The target is a bacterial single-stranded DNA-binding protein: MFHTVIVAGNIGRDPEMRYTPSGVPVTSFSVATSRQYSNAQGQPVKETIWFRITCWSKLAEFANTYLKKGTKIIVEGRLVPDPNTGGPRVFQRSDGTSGASFEINAATIRSIGSRSENTESGSTDFDTSDANEDDIPF

The starting design is a 64-residue minibinder: QYNLYQMQAMVARAIDSPGGKAELRRFVEMVRARGLYASFSPEMQAMFREMEALNRQYEAEERQ

A model of the two together, with the target as the first chain:
């Protein structure tokens, strides 16, 4: 049995690479993907989904070297389930409220739209993915 | 019911945050208390040793 998840979006803040005690690199960052649609009343609605991305070894080095806040990427990997529910990771914040996090162990990462000569201000998809660090939920 | 991806994610979160450090400590304690180590795959055993080393580091920092 098998699954994979593919997400295209923007990085919320610069990735940070760290090392395990044995020296294996790990890099983590958050990615926002968004869509915009009109509701039944004709009003624009923007939906944003945040994913926490973890990558290891060569991919961690790649992410640390080439990716930064705002970089558009496509990521492919495996969801990391909460061990109790099988769903997104459940955690408790310092103020006692609960949160949930969609987490991906990355298998591949590619940057997209790295070079654009578009002069049109709306040349990105309708999902501009204007990721803001203040909006990162985890 | 743990897998390698969940253990890797715990390590990444522990490195990134105090809440992740607490999660790591609870996991290490649970594995030891339930004697789960021998049931882990070789890759999970190697990751668990990383988790133990990291947890020892954080415990030492708390005593500072």

The site spans the target's strands and neighbouring loops. Along binder helix 1, Y5, Q8, V11, A12 and I15 meet target strand residues R78, N105, W56, T54 and R18, while binder R13 and D16 form salt bridges with target E103 and R52. The binder's N-terminal end lies against the target loop carrying V80, P81 and P83, and helix 3 reaches target W56, T20, P21 and S22. All structures and outcomes here are computed, with the predicted interface scored rather than measured.

Every edit is to the binder, and each variant is built on, and compared with, the best design so far.

Q: What does E50Y do in helix 3?

A: It is predicted to be damaging. Binder E50 hydrogen-bonds to target T20 and S22, including the S22 backbone. With tyrosine, the binder cannot be placed reliably, so its contacts are unknown. A bulky ring plausibly cannot stand in for a carboxylate here.

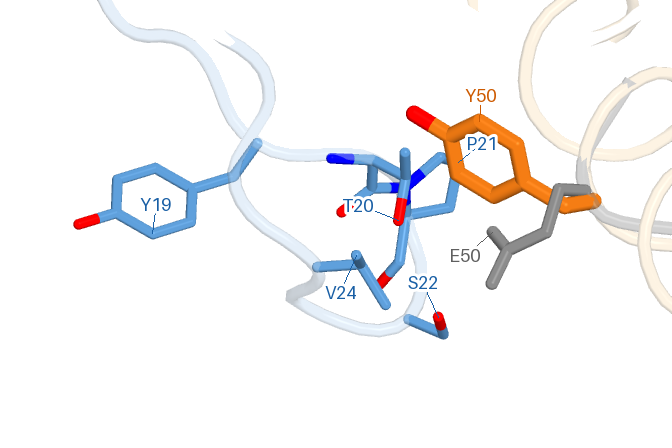
E50Y overlaid on the earlier pose near target T20, P21 and S22, with the old side chain gray, the new one orange and target residues blue. Dashes in these pictures mark polar contacts in a single prediction; a bond that most other predictions lack is treated as absent in the text.

Q: How does D16Q+L54I, spanning helices 1 and 3, fare?

A: It is predicted to be tolerated, without gain, and is not kept. Binder Q16 retains the hydrogen bond to target S28 and replaces the salt bridge to R52 with a hydrogen bond. Relief from the like charge of target E16 may offset that trade. Binder I54 rests on target P21 as leucine does, while binder A12 loses contact with target T54.

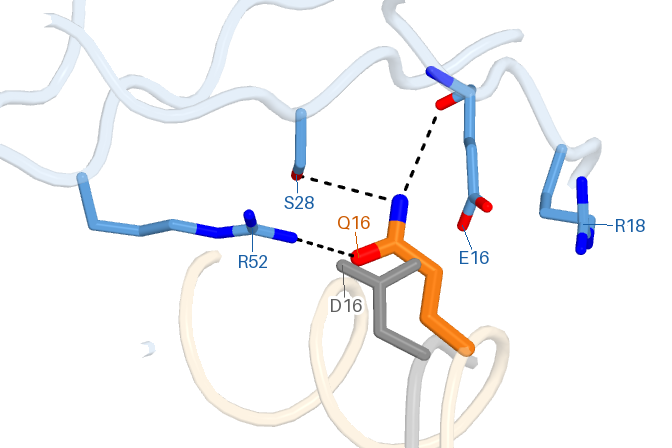
D16Q beside target E16, R18, S28 and R52.

Q: What about A9N, in the middle of helix 1?

A: It scores below the starting design. Binder A9 only grazes target V80 and E103, and asparagine leaves the binding arrangement uncertain. A residue with little contact may still have little room to grow.

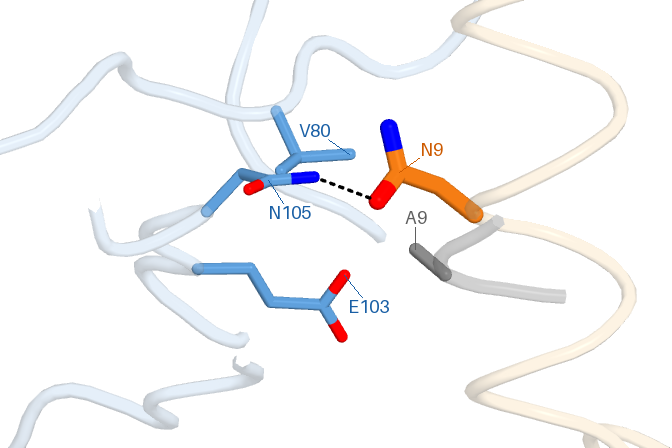
A9N near target V80, E103 and N105.

Q: What follows from E50P+L54G in helix 3?

A: The pair comes out behind in the prediction. The original side chains engage target T20, P21 and S22, and the variant has no dependable placement. Proline and glycine both tend to destabilize helices, so either could be responsible.

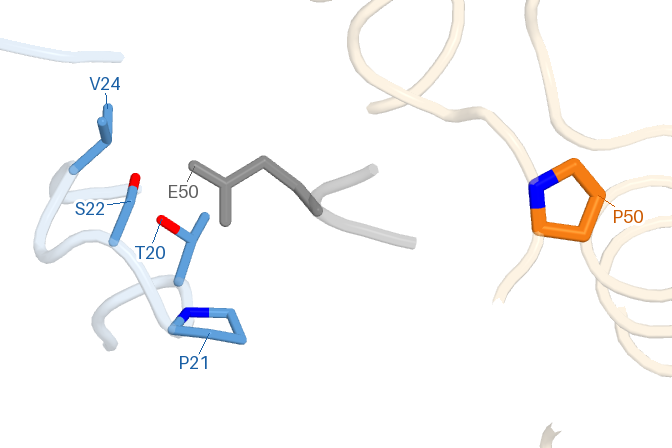
E50P overlaid on the earlier pose beside target T20, P21, S22 and V24.

Q: And E50P alone?

A: It also scores below the starting design, so proline is enough for a setback. Again the complex is uncertain. Losing the hydrogen bonds to target T20 and S22 is a likely cause, perhaps compounded by helix strain.

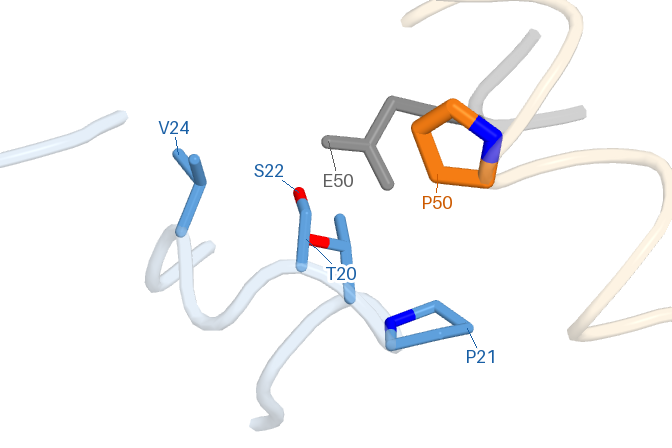
E50P near target T20, P21, S22 and V24.

Q: How does helix 1 respond to Y5V+I15K?

A: The pair is expected to reduce affinity. Binder Y5 lies against target R78 and N105, and binder I15 against target R18, but the variant's contacts cannot be trusted. Valine offers less surface, and lysine would bring positive charge toward an arginine. The two effects cannot be separated.

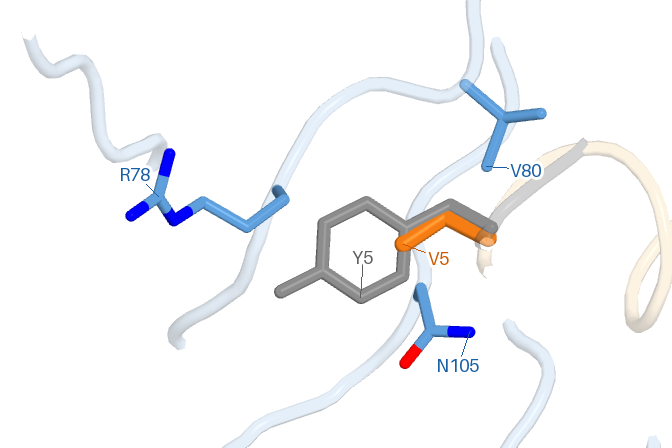
Y5V overlaid on the earlier pose beside target R78, V80 and N105.

Q: Where does A9S+M47L land?

A: It comes out behind in the prediction, with no clear binding mode. Serine adds a hydroxyl near target V80, and leucine replaces the flexible methionine that helix 3 lays against target W56. Either might disturb the fit.

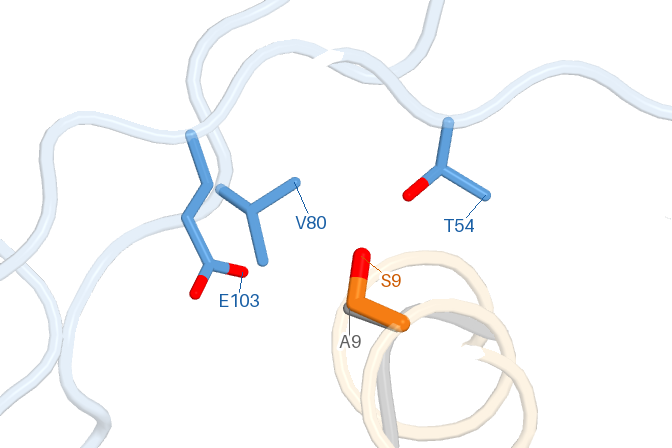
A9S near target T54, V80 and E103.

Q: What happens with E50L?

A: It is predicted to be damaging, and the starting design remains the best so far. No reliable complex emerges. Leucine suits a helix, which suggests that the trouble is its inability to make side-chain hydrogen bonds with target T20 and S22.

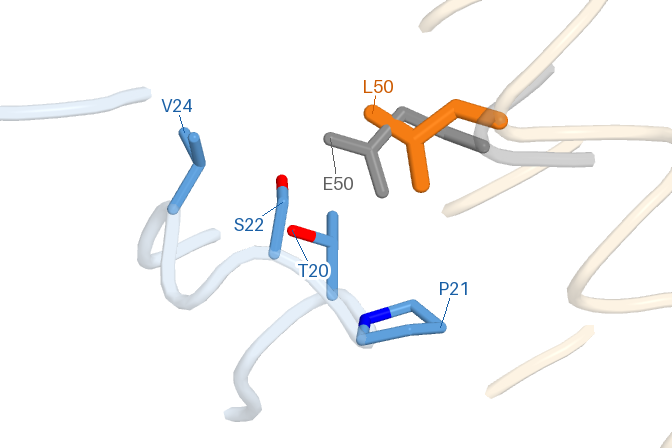
E50L beside target T20, P21, S22 and V24.

Q: How does M10I+E50D compare?

A: It comes out ahead in the prediction, and both edits carry forward. Binder D50 keeps glutamate's hydrogen bonds and now nestles against target T20 and P21 as well as S22. Position 10 in helix 1 makes no consistent target contact before or after, and binder Q6 loses its packing against target V80. A snugger fit by the shorter carboxylate is a plausible explanation, though neither edit is tested alone.

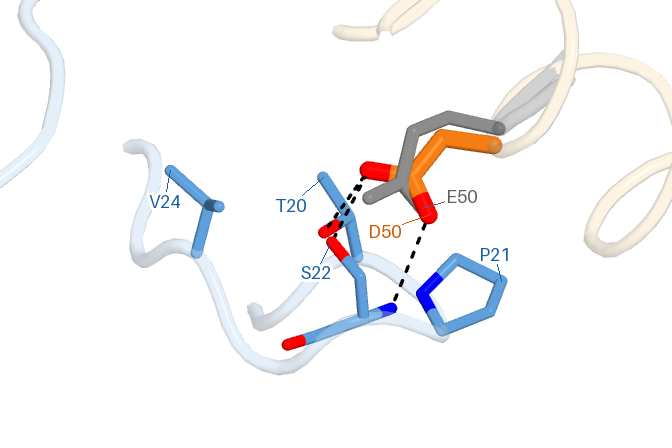
E50D beside target T20, P21, S22 and V24.

Q: What is the effect of A9F?

A: It scores far below the best design so far. In that design, binder A9 sits against target V80. Phenylalanine yields no credible placement, probably because its ring cannot fit between helix and target.

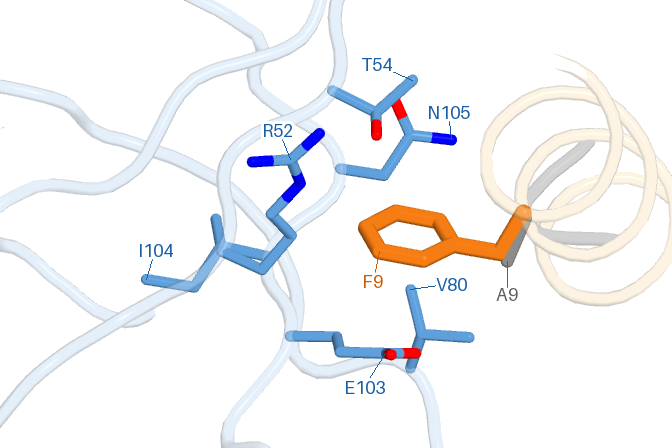
A9F among target R52, T54, V80, E103 and N105.

Q: What does Q6I do near the start of helix 1?

A: It is predicted to be advantageous and is kept. Binder Q6 by now only brushes target V80, P81 and P83, whereas isoleucine settles against P83. A nonpolar side chain seems a better partner for that proline ring.

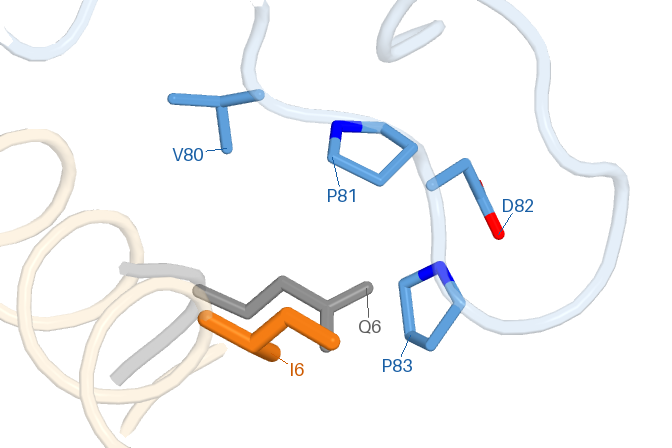
Q6I beside target V80, P81, D82 and P83.

Q: How does A9I+Q57Y fare?

A: It is predicted to be severely damaging, and the binder's position becomes uncertain. Beforehand, binder A9 contacts target V80, while Q57 in binder helix 3 only skims target P21. Crowding at position 9 would fit the other edits there, but tyrosine may contribute too.

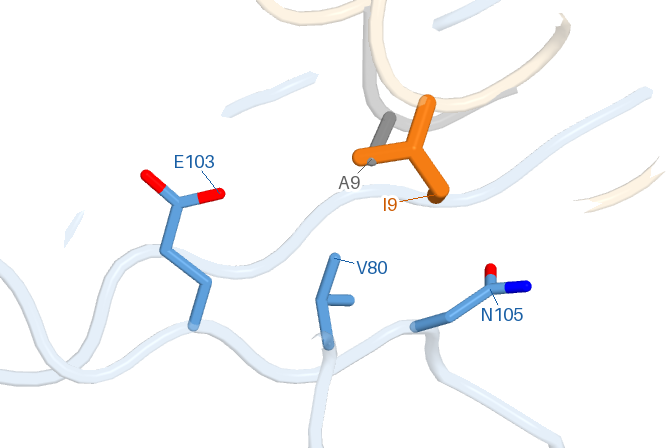
A9I near target V80, E103 and N105.

Q: What comes of D50K?

A: It falls far behind in the prediction. The binder adopts a different pose, and in place of aspartate's hydrogen bonds to target T20 and S22, lysine makes only glancing contact with target V90. A long, positive side chain presumably cannot replace a compact hydrogen-bond acceptor.

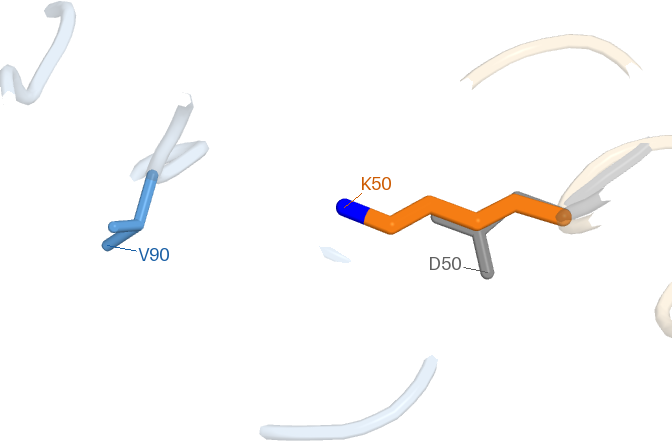
D50K near target V90, with the earlier binder overlaid on the variant's pose.

Q: What about L36E, in a binder loop?

A: It scores about level with the best design so far and is not adopted. Neither leucine nor glutamate makes lasting contact with the target, which probably explains the indifference.

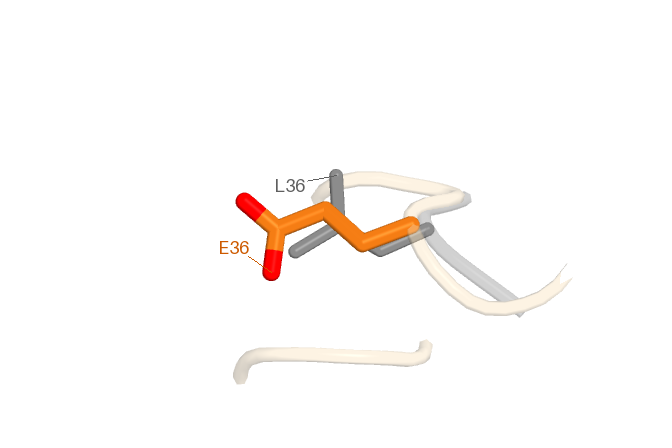
L36E, with no target residue close enough to draw.

Q: How does Q8W+V11M in helix 1 turn out?

A: It is expected to reduce affinity sharply. Both positions still touch target W56, and binder M11 also reaches target T20, but the hydrogen bond from binder Q8 to target N105 disappears. Binder M47 also loses target W56, and binder D50 loses its packing against target T20 and P21. The larger side chains may be nudging helix 3 away.

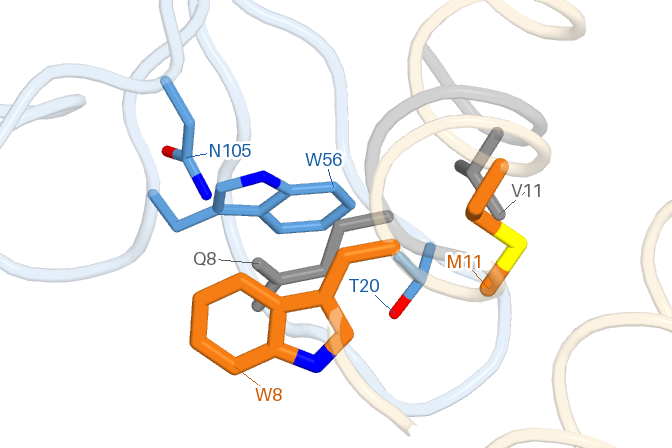
Q8W+V11M beside target T20, W56 and N105.

Q: What does I15F do farther along that helix?

A: It is expected to enhance affinity greatly, and it carries forward. Binder F15 keeps isoleucine's contact with target R18 and adds target V26, although binder R13 loses some packing against target E103. The broad ring probably covers the arginine and the neighbouring nonpolar surface more fully.

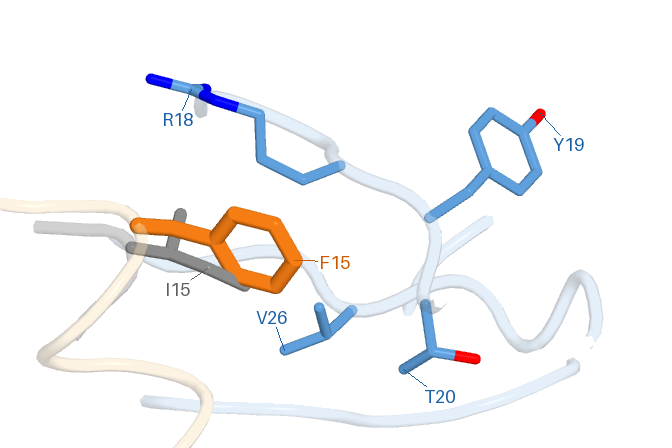
I15F beside target R18, Y19, T20 and V26.

Q: How does A12N, one helical turn away, compare?

A: It scores below the best design so far. Asparagine keeps alanine's contact with target T54 and adds hydrogen bonds to target R18 and T54, so the contacts do not explain the result. Burying a polar amide may cost more than those bonds return.

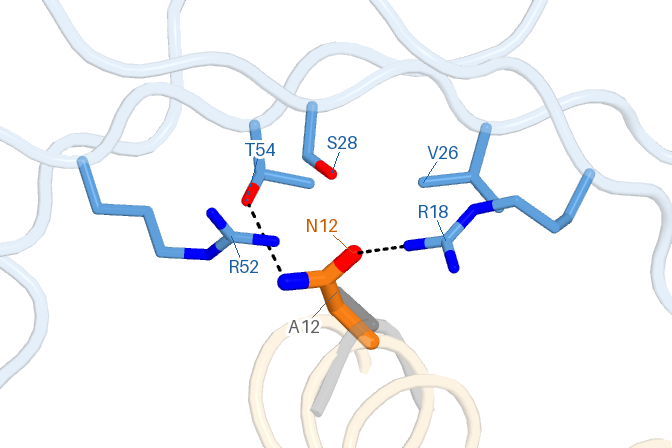
A12N among target R18, V26, S28, R52 and T54.

Q: What happens with Q8Y?

A: It is predicted to be damaging. Tyrosine still leans on target W56 but lacks the hydrogen bond to target N105. Both aromatic replacements lose this bond, which suggests that packing alone is insufficient at position 8.

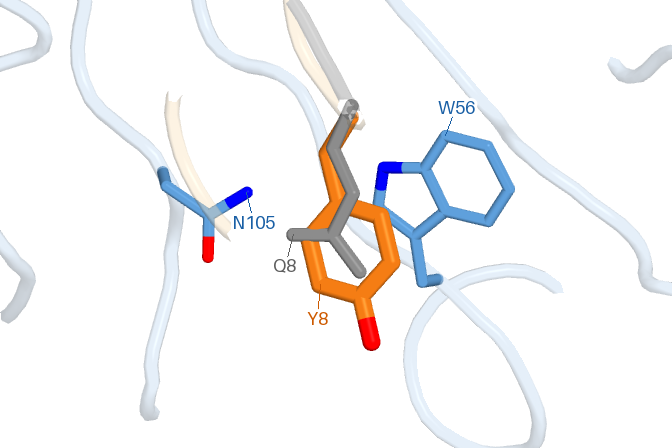
Q8Y beside target W56 and N105.

Q: And L54T in helix 3?

A: It comes out far behind in the prediction. Both leucine and threonine touch target P21, so contacts alone do not account for the drop. Since isoleucine is tolerated in a paired variant, threonine may be too small or too polar.

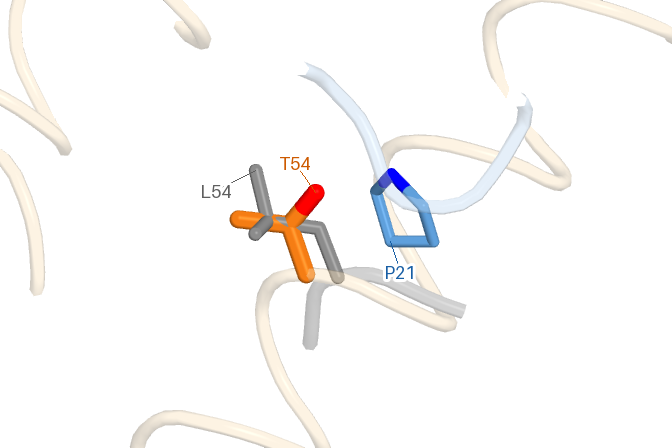
L54T beside target P21.

The best design overall carries Q6I+M10I+I15F+E50D, scores far above the start and has a confidently predicted interface: QYNLYIMQAIVARAFDSPGGKAELRRFVEMVRARGLYASFSPEMQAMFRDMEALNRQYEAEERQ

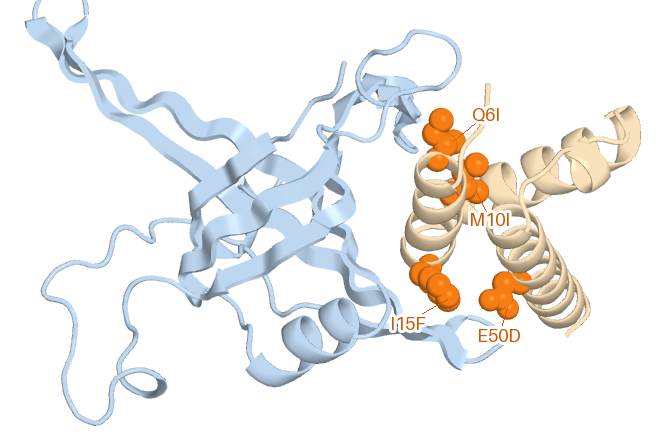
The whole final complex, with the target pale blue, the binder pale orange and the side chains of Q6I+M10I+I15F+E50D as orange spheres.

For this target, the predictions favor a binder whose helix 1 offers an aromatic ring at position 15 to target R18 and V26, a nonpolar side chain at 6 to target P81 and P83, and a glutamine at 8 that both touches target W56 and hydrogen-bonds to N105. Alanine is preferred at binder positions 9 and 12. On helix 3, they favor a carboxylate at 50 for target T20 and S22, with aspartate in the best design, and a sizeable nonpolar residue at 54 for target P21.

Other contacts persist without being tested singly: binder Y5 with target R78 and N105, binder V11 and M47 with target W56, and the salt bridges from binder R13 and D16 to target E103 and R52. In the binder, the predictions argue against larger residues at 9, asparagine at 12, aromatics at 8, threonine at 54, and giving up the carboxylate at 50.